# A nanobody against a Paenibacillus VOC family protein

The surface we set out to cover belonged to a VOC family protein from Paenibacillus. It combined several strands, a neighbouring helix and the loops around them, with hydrophobic and charged side chains lying close together.

Target sequence: MEFHHIGMAVNNIKQYYNNYLMLFGFNEITPIKILESQKVKIAYAINNQGVKIELIEALDETSPAYNVLRRRNGGLYHLGFTTPELLKDIEMLKQIGFRVVSLGEDVAFLLAPTMELYELVED

Starting nanobody: QVQLQESGGGLVQPGGSLRLSCAASGRLPDDAVSSWFRQAPGKEREFVAVAIFIYDMVFYADSVQGRFTVSRDDAKNTVYLQMNSLKPEDTAVYYCAILVREGGTKWVEYWGQGTQVTVSA

Co-folded model of the target and the binder:
């Protein structure tokens, strides 16, 4: 497994990027994409060391991200990793106390025993 | 030890709405994880939604995304499943489950007895 990104819920992707992340050396941002299945917009803010912040904006109140924004005013909420063997890594993590909270074809969200949210993306 | 009681099921026409309740016998910890599952006759139990209260996040099955909403009332120790735009395919017994941490590294799982939802013309 390799580190890929830090997920952050924001009210507005461009506003957060321009107001804050650019000040900390995140000089590149990817085009905004809509993920219909999750009802979100996303973009990656990237610094010159290749560190990625996944900026996540809810499309509407049906989005999983909406409640993070409504109740906590946004913020950091998951760590994303890539894996060549998604199901194999899920089974290993379950043995040490992780719980699968979402499983798609190439993506899983897991909750650590210490309550941190992890995303695994099959590459 | 937590006991869970589901309620709010019933018979409804297609396109209608129901609100299911899952009442806990005691205060739910802030780090509890709440889930809804359903089981139609002759089928395996299927995932509907999971709510992670500490993050205020809910994940839904694709088949219910945009139609179902999970919420809670902390004062009543109750979790809700609001079901809108109901379809005949939503007919099932709906189960509430609560996961609670024990000792910081283990999950203890509590289940309700289920409530019947029937969607028919």
């Amino acid at each position: 497994m390799e580190f890929h990104h830090i997920g952050m819920a924001v009210n507005n992707i461009k506003q957060y990027y321009n107001n804050y992340l650019m000040l900390f050396g995140f000089n590149e941002i990817t085009p905004i994409k809509i993920l219909e299945s999750q009802k979100v917009k996303i973009a990656y803010a990237i610094n010159n060391q290749g560190v990625k912040i996944e900026l996540i904006e809810a499309l509407d109140e049906t989005s999983p991200a909406y409640n993070v924004l409504r109740r906590r005013n946004g913020g950091l909420y998951h760590l994303g990793f890539t894996t060549p063997e998604l199901l194999k890594d899920i089974e290993m993590l379950k043995q040490i106390g992780f719980r699968v909270v979402s499983l798609g074809e190439d993506v899983a969200f897991l909750l650590a025993p210490t309550m941190e949210l992890y995303e695994l993306v099959e590459d | 030890q937590v006991q869970l009681q589901e309620s709010g099921g019933g018979l409804v026409q297609p396109g209608g709405s129901l609100r299911l309740s899952c009442a806990a016998s005691g205060r739910l910890p802030d780090d509890a994880v709440s889930s809804w599952f359903r089981q139609a006759p002759g089928k395996e139990r299927e995932f509907v939604a999971v709510a992670i209260f500490i993050y205020d996040m809910v994940f839904y099955a694709d088949s219910v995304q945009g139609r179902f909403t999970v919420s809670r009332d902390d004062a009543k120790n109750t979790v809700y499943l609001q079901m809108n735009s109901l379809k005949p395919e939503d007919t099932a017994v709906y189960y509430c489950a609560i996961l609670v941490r024990e000792g910081g590294t283990k999950w203890v799982e509590y289940w309700g007895q289920g409530t019947q939802v029937t969607v028919s013309a």

Residues were numbered sequentially along each chain, without an antibody scheme. Every structure and outcome here was computed, and nothing was measured at the bench. Each mutant was built on the best design so far, which we call the reference, and compared with it. The starting nanobody had no reliable modelled position on the target.

## The CDR2 loop

The first mutant carried M57I in the binder's CDR2, and its predicted affinity about matched the reference. Neither the flexible methionine nor the branched isoleucine gave a dependable complex, so we kept the starting sequence.

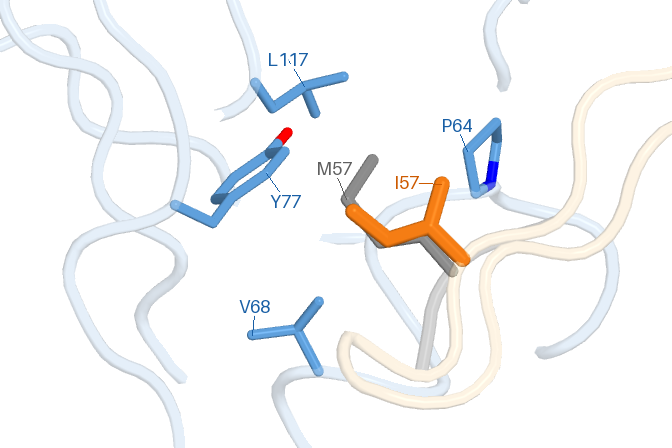
M57I near target Pro64, Val68, Tyr77 and Leu117, with the old side chain gray, the new one orange and the target's residues blue. In every panel, a dashed line is a polar contact in that particular model; only those that persist from model to model count as bonds in the text.

With the reference as baseline, I52F and Y55I in CDR2, plus G104H in CDR3, lowered predicted affinity. An aromatic ring moved from position 55 to 52, and a glycine gained a side chain, but without a trustworthy pose we could not apportion blame.

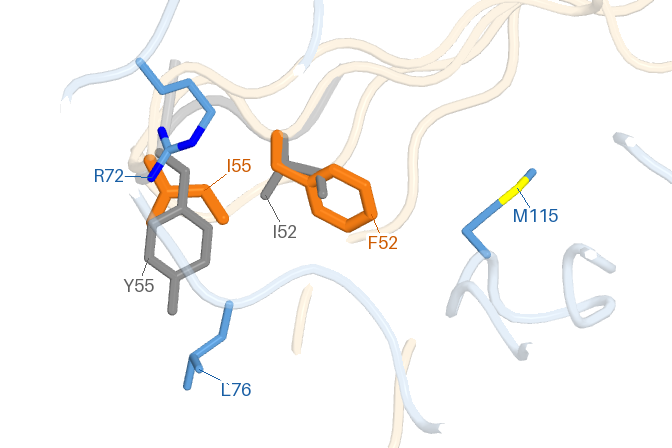
Y55I and I52F near target Arg72, Leu76 and Met115, with the old binder laid onto the new pose.

If I52M was made alone, binding was likely to be poorer. This mutation kept the hydrophobic character and removed the branching, although no reliable contacts were available to explain the loss.

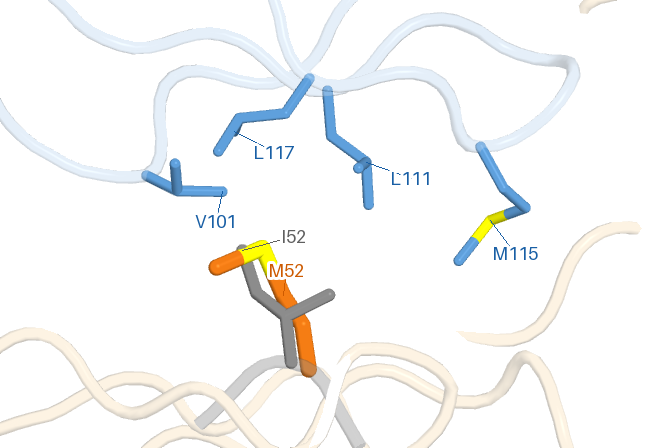
I52M near target Val101, Leu111, Met115 and Leu117.

Next came I52R, I54Y and V58A, and predicted affinity decreased. CDR2 gained a charge and a ring and lost some bulk at 58, while its placement stayed uncertain. Position 52 had now changed in three mutants that fell behind, suggesting that isoleucine suited it.

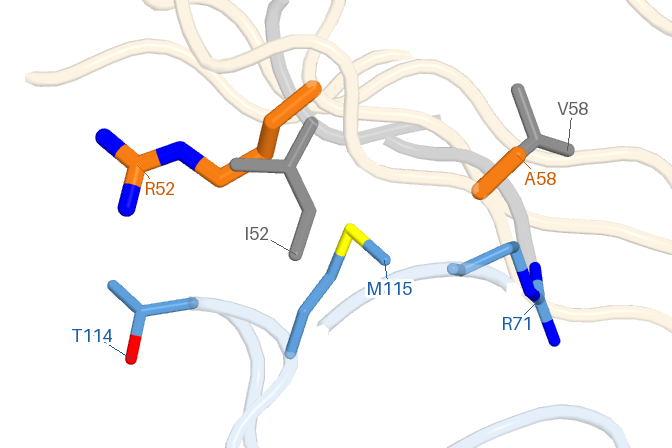
I52R and V58A near target Arg71, Thr114 and Met115, with the old binder laid onto the new pose.

## CDR3 and the surrounding loops

Against the reference, L99W in CDR3 raised predicted affinity. A credible pose appeared, with the binder's Trp99 lying against the target's Arg99. A broad indole ring makes a good partner for an arginine side chain, which plausibly helped settle the complex. This mutant became the reference.

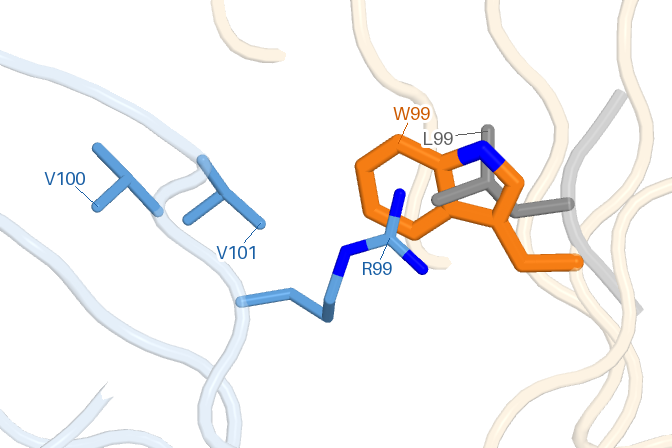
L99W near target Arg99, Val100 and Val101.

With V58I and G104N added, binding was likely to be better. Binder Val58 had made no consistent contact, whereas isoleucine just reached target Pro64 and Asn67. Binder Gly104 had grazed target Pro113 and Thr114, and asparagine rested more fully on Thr114. Either could have contributed, and both were carried forward.

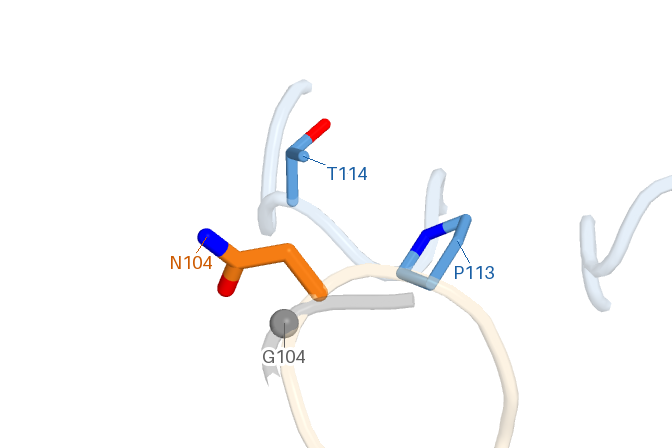
G104N near target Pro113 and Thr114.

The following mutant paired D31T in CDR1 with N104V, and predicted affinity fell. Binder Asp31 had leaned on target Met115, which threonine only brushed. Valine at 104 gave up the packing on target Thr114 for glancing contacts with it and Pro113. Both beta-branched replacements seemed to fit more loosely.

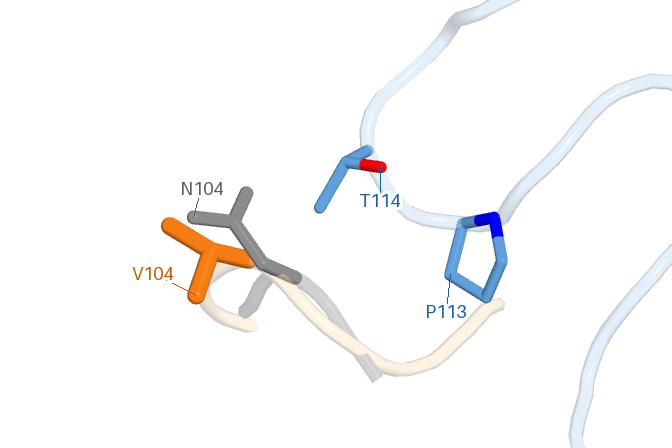
N104V near target Pro113 and Thr114.

Relative to the reference, D31I, I52V and I58M lowered predicted affinity sharply. The original residues had met target Met115, Leu111 and, lightly, Pro64 and Asn67, respectively. Afterwards no reliable pose remained. All three newcomers were hydrophobic, so oiliness alone was evidently insufficient.

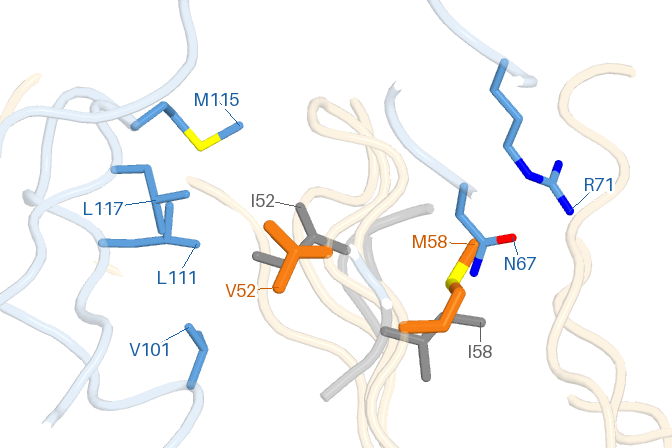
I52V and I58M near target Asn67, Arg71, Val101, Leu111, Met115 and Leu117.

## CDR2, CDR1 and the strand face

If I58V and F59H were made together, binding was likely to be far poorer. Binder Phe59 had nestled among target Pro64, Val101, Ser102, Phe109 and Leu117, and the mutant could no longer be placed with confidence. Valine at 58 had been compatible with a pose earlier, so the stronger suspect was the smaller, polar histidine in this largely hydrophobic pocket.

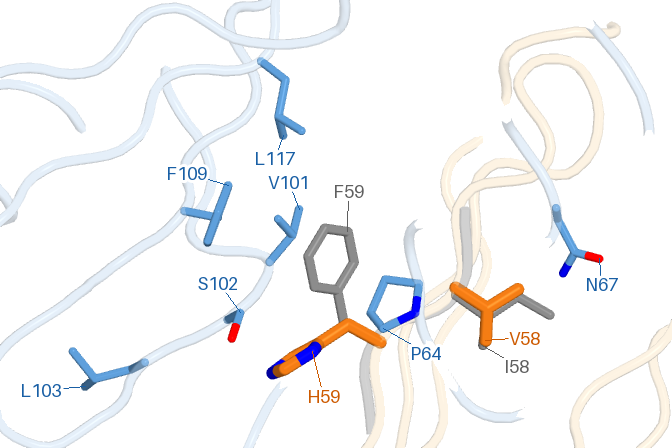
F59H and I58V, laid onto the earlier design's pose, near target Pro64, Asn67, Val101, Ser102, Leu103, Phe109 and Leu117.

M57I then returned on the current reference, and predicted affinity was about unchanged. Methionine had touched target Val68, Tyr77 and Leu117, while isoleucine kept the first two. Either hydrophobic side chain seemed adequate, and methionine stayed.

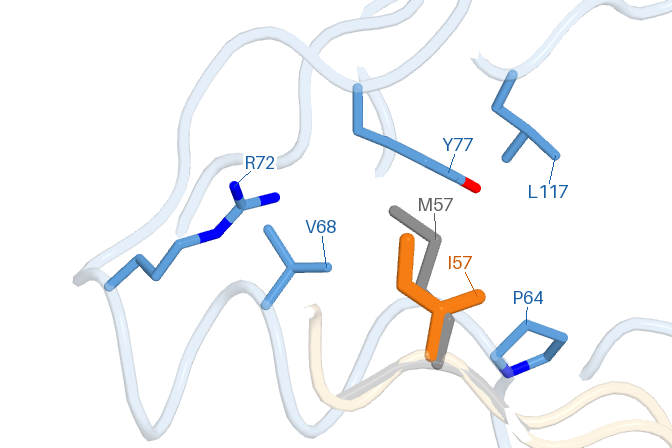
M57I near target Pro64, Val68, Arg72, Tyr77 and Leu117.

Taking the same baseline, D31N lowered predicted affinity. Replacing the binder's carboxylate with an amide barely altered its size, yet its packing on target Met115 dwindled to a light touch. That looser fit may have accounted for the loss.

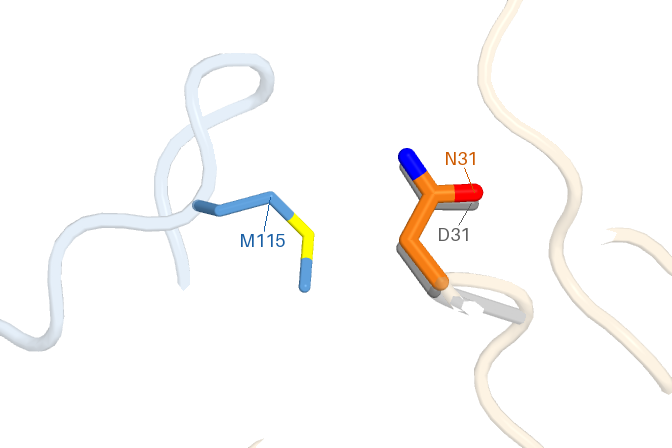
D31N near target Met115.

With I54V and F59L, binding was expected to be much poorer. Binder Ile54 had only skimmed target Met115, whereas Phe59 had filled its pocket, and the mutant had no dependable pose. Leucine perhaps could not cover the same surface as a flat ring, although the two mutations were not separated.

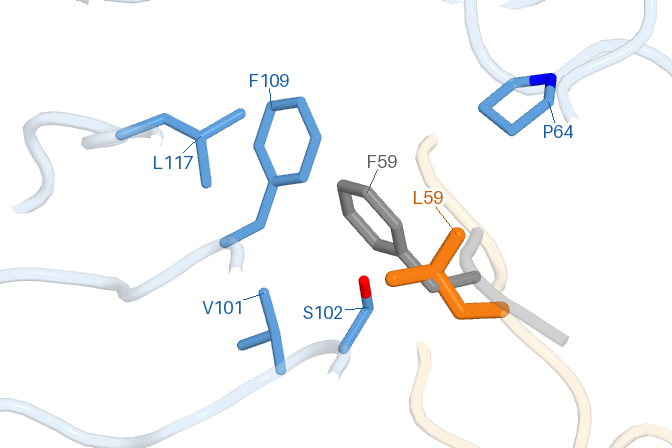
F59L near target Pro64, Val101, Ser102, Phe109 and Leu117.

## CDR2 between helix and strands

The next mutant combined Y55R, M57I and E102V, and predicted affinity increased. Binder Tyr55 had packed on target Met115 and hydrogen-bonded to its backbone. Arginine kept that bond, added another to the backbone of target Tyr77 and formed a salt bridge with target Glu116. Binder Ile57 met the same three residues as methionine had, and position 102 made no lasting contact either way.

Elsewhere, binder Asp56 gained a backbone-to-backbone hydrogen bond with target Val68 and a salt bridge with target Arg72, and framework Gln65 reached target Lys39. In CDR3, Arg101, Asn104 and Trp107 lost their packing on target Met115, Thr114 and Pro113, respectively. The new arginine, with its several hydrogen-bond donors, was the likeliest contributor, but it was never tested alone. All three mutations entered the reference.

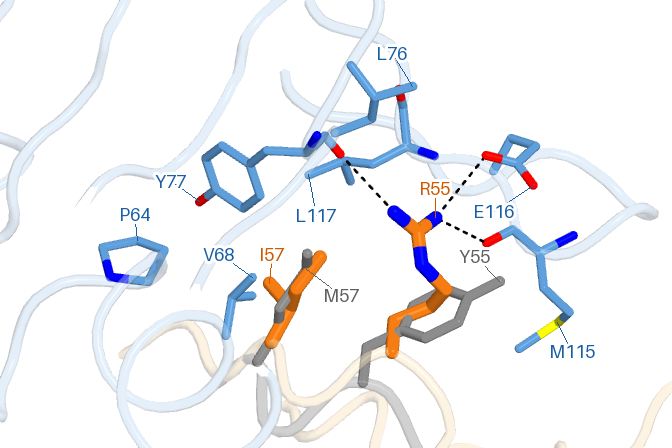
Y55R and M57I near target Pro64, Val68, Leu76, Tyr77, Met115, Glu116 and Leu117.

From this baseline, D31G, V50D and I52A lowered predicted affinity greatly, and the pose became unreliable. Binder Asp31 had rested on target Met115, Val50 on target Val101, and Ile52 on target Val101 and Leu111. The mutant stripped back two side chains and put a charge against a hydrophobic patch, any of which could have hurt.

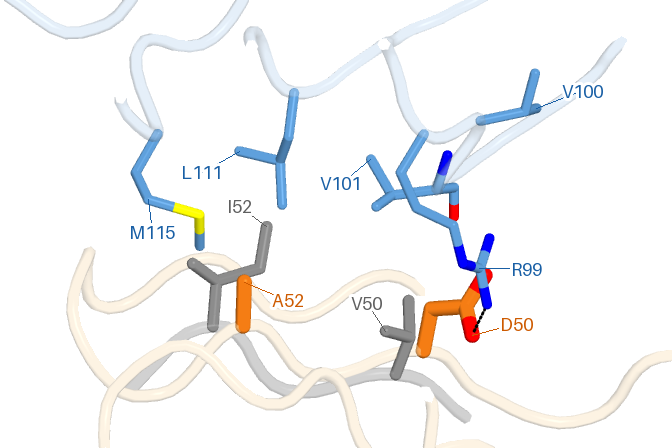
I52A and V50D near target Arg99, Val100, Val101, Leu111 and Met115.

If V50T was made, binding was likely to be poorer. Threonine still lay against target Val101, though binder Thr105 lost contact with target Ile96. Since threonine is shaped like valine, a probable cost was placing a hydroxyl on a nonpolar surface.

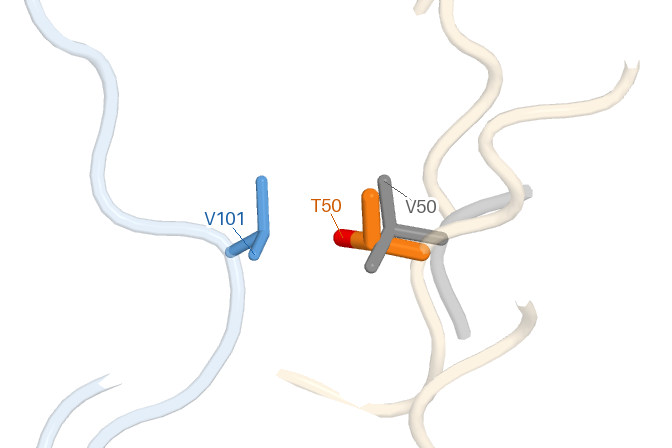
V50T near target Val101.

Another mutant carried F59D alone, and predicted affinity dropped steeply. The ring that had spanned the pocket from target Pro64 to Leu117 became a short carboxylate, and no convincing pose survived. This isolated the importance of binder position 59, where lost packing and an ill-suited charge probably both counted.

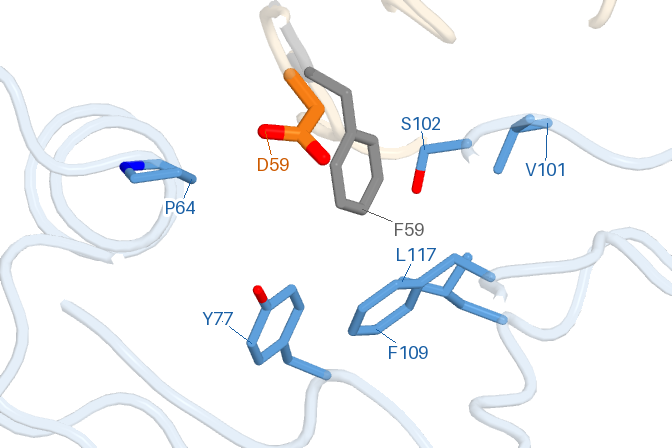
F59D near target Pro64, Tyr77, Val101, Ser102, Phe109 and Leu117.

## Around target Pro113 and Met115

Compared with the reference, D31N together with R101P raised predicted affinity. This time binder Asn31 stayed packed on target Met115. Binder Arg101 had lain against target Pro113 and hydrogen-bonded to its backbone, whereas proline gave up that bond and packed on both Pro113 and Met115. Binder Val33 and Ile54 also closed onto Met115, and Trp107 regained Pro113, while Arg55 lost its salt bridge to target Glu116.

Proline may have stiffened CDR3 in a useful shape. D31N had been unfavourable alone, which pointed toward R101P, but that comparison used an earlier reference. Both mutations were kept.

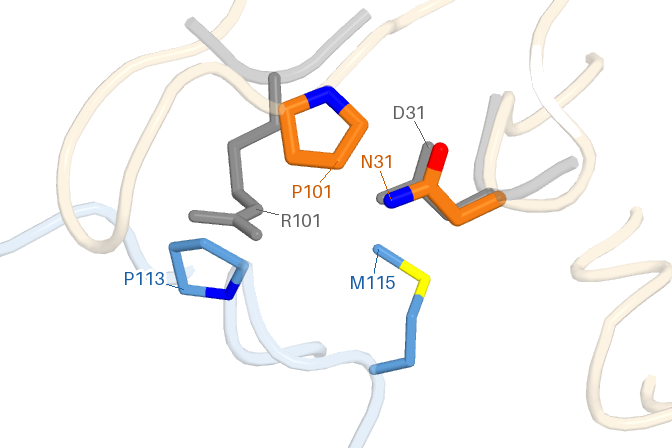
R101P and D31N near target Pro113 and Met115.

## What the target asked for

That last mutant was the best overall, with a confidently modelled interface and far better predicted binding than the start. It carried D31N, Y55R, M57I, V58I, L99W, R101P, E102V and G104N.

Final nanobody: QVQLQESGGGLVQPGGSLRLSCAASGRLPDNAVSSWFRQAPGKEREFVAVAIFIRDIIFYADSVQGRFTVSRDDAKNTVYLQMNSLKPEDTAVYYCAIWVPVGNTKWVEYWGQGTQVTVSA

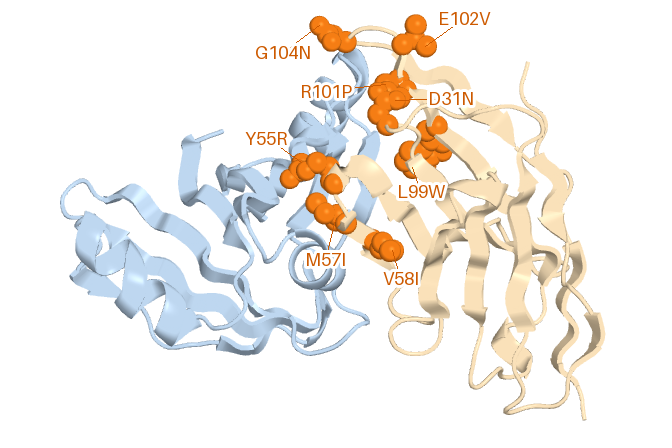
The whole final complex, with the target pale blue, the binder pale orange and the side chains that differ from the start as orange spheres.

The predictions favoured a hydrophobic centre in CDR2: Phe59 in the pocket lined by target Pro64, Val101, Phe109 and Leu117, Val50 on target Val101, and Ile52 on target Leu111. Binder position 57 accepted methionine or isoleucine against target Val68 and Tyr77.

Around that centre, they favoured complementary partners. Binder Trp99 and Trp107 flanked target Arg99, which also formed a salt bridge with binder Glu109. Binder Asp56 paired with target Arg71 and Arg72, while Arg55 bonded to the backbone of target Leu76, Tyr77 and Met115. Binder Asn31, Val33, Ile54 and Pro101 gathered around target Met115. Several of these positions were never varied alone, so their roles rested mainly on the modelled contacts.

The predictions argued against polar or charged side chains at binder positions 50 and 59, and every mutant that replaced Phe59 or Ile52 fared worse. Above all, they favoured keeping the close hydrophobic fit on the target's strands, with charged groups placed where the target offered a partner.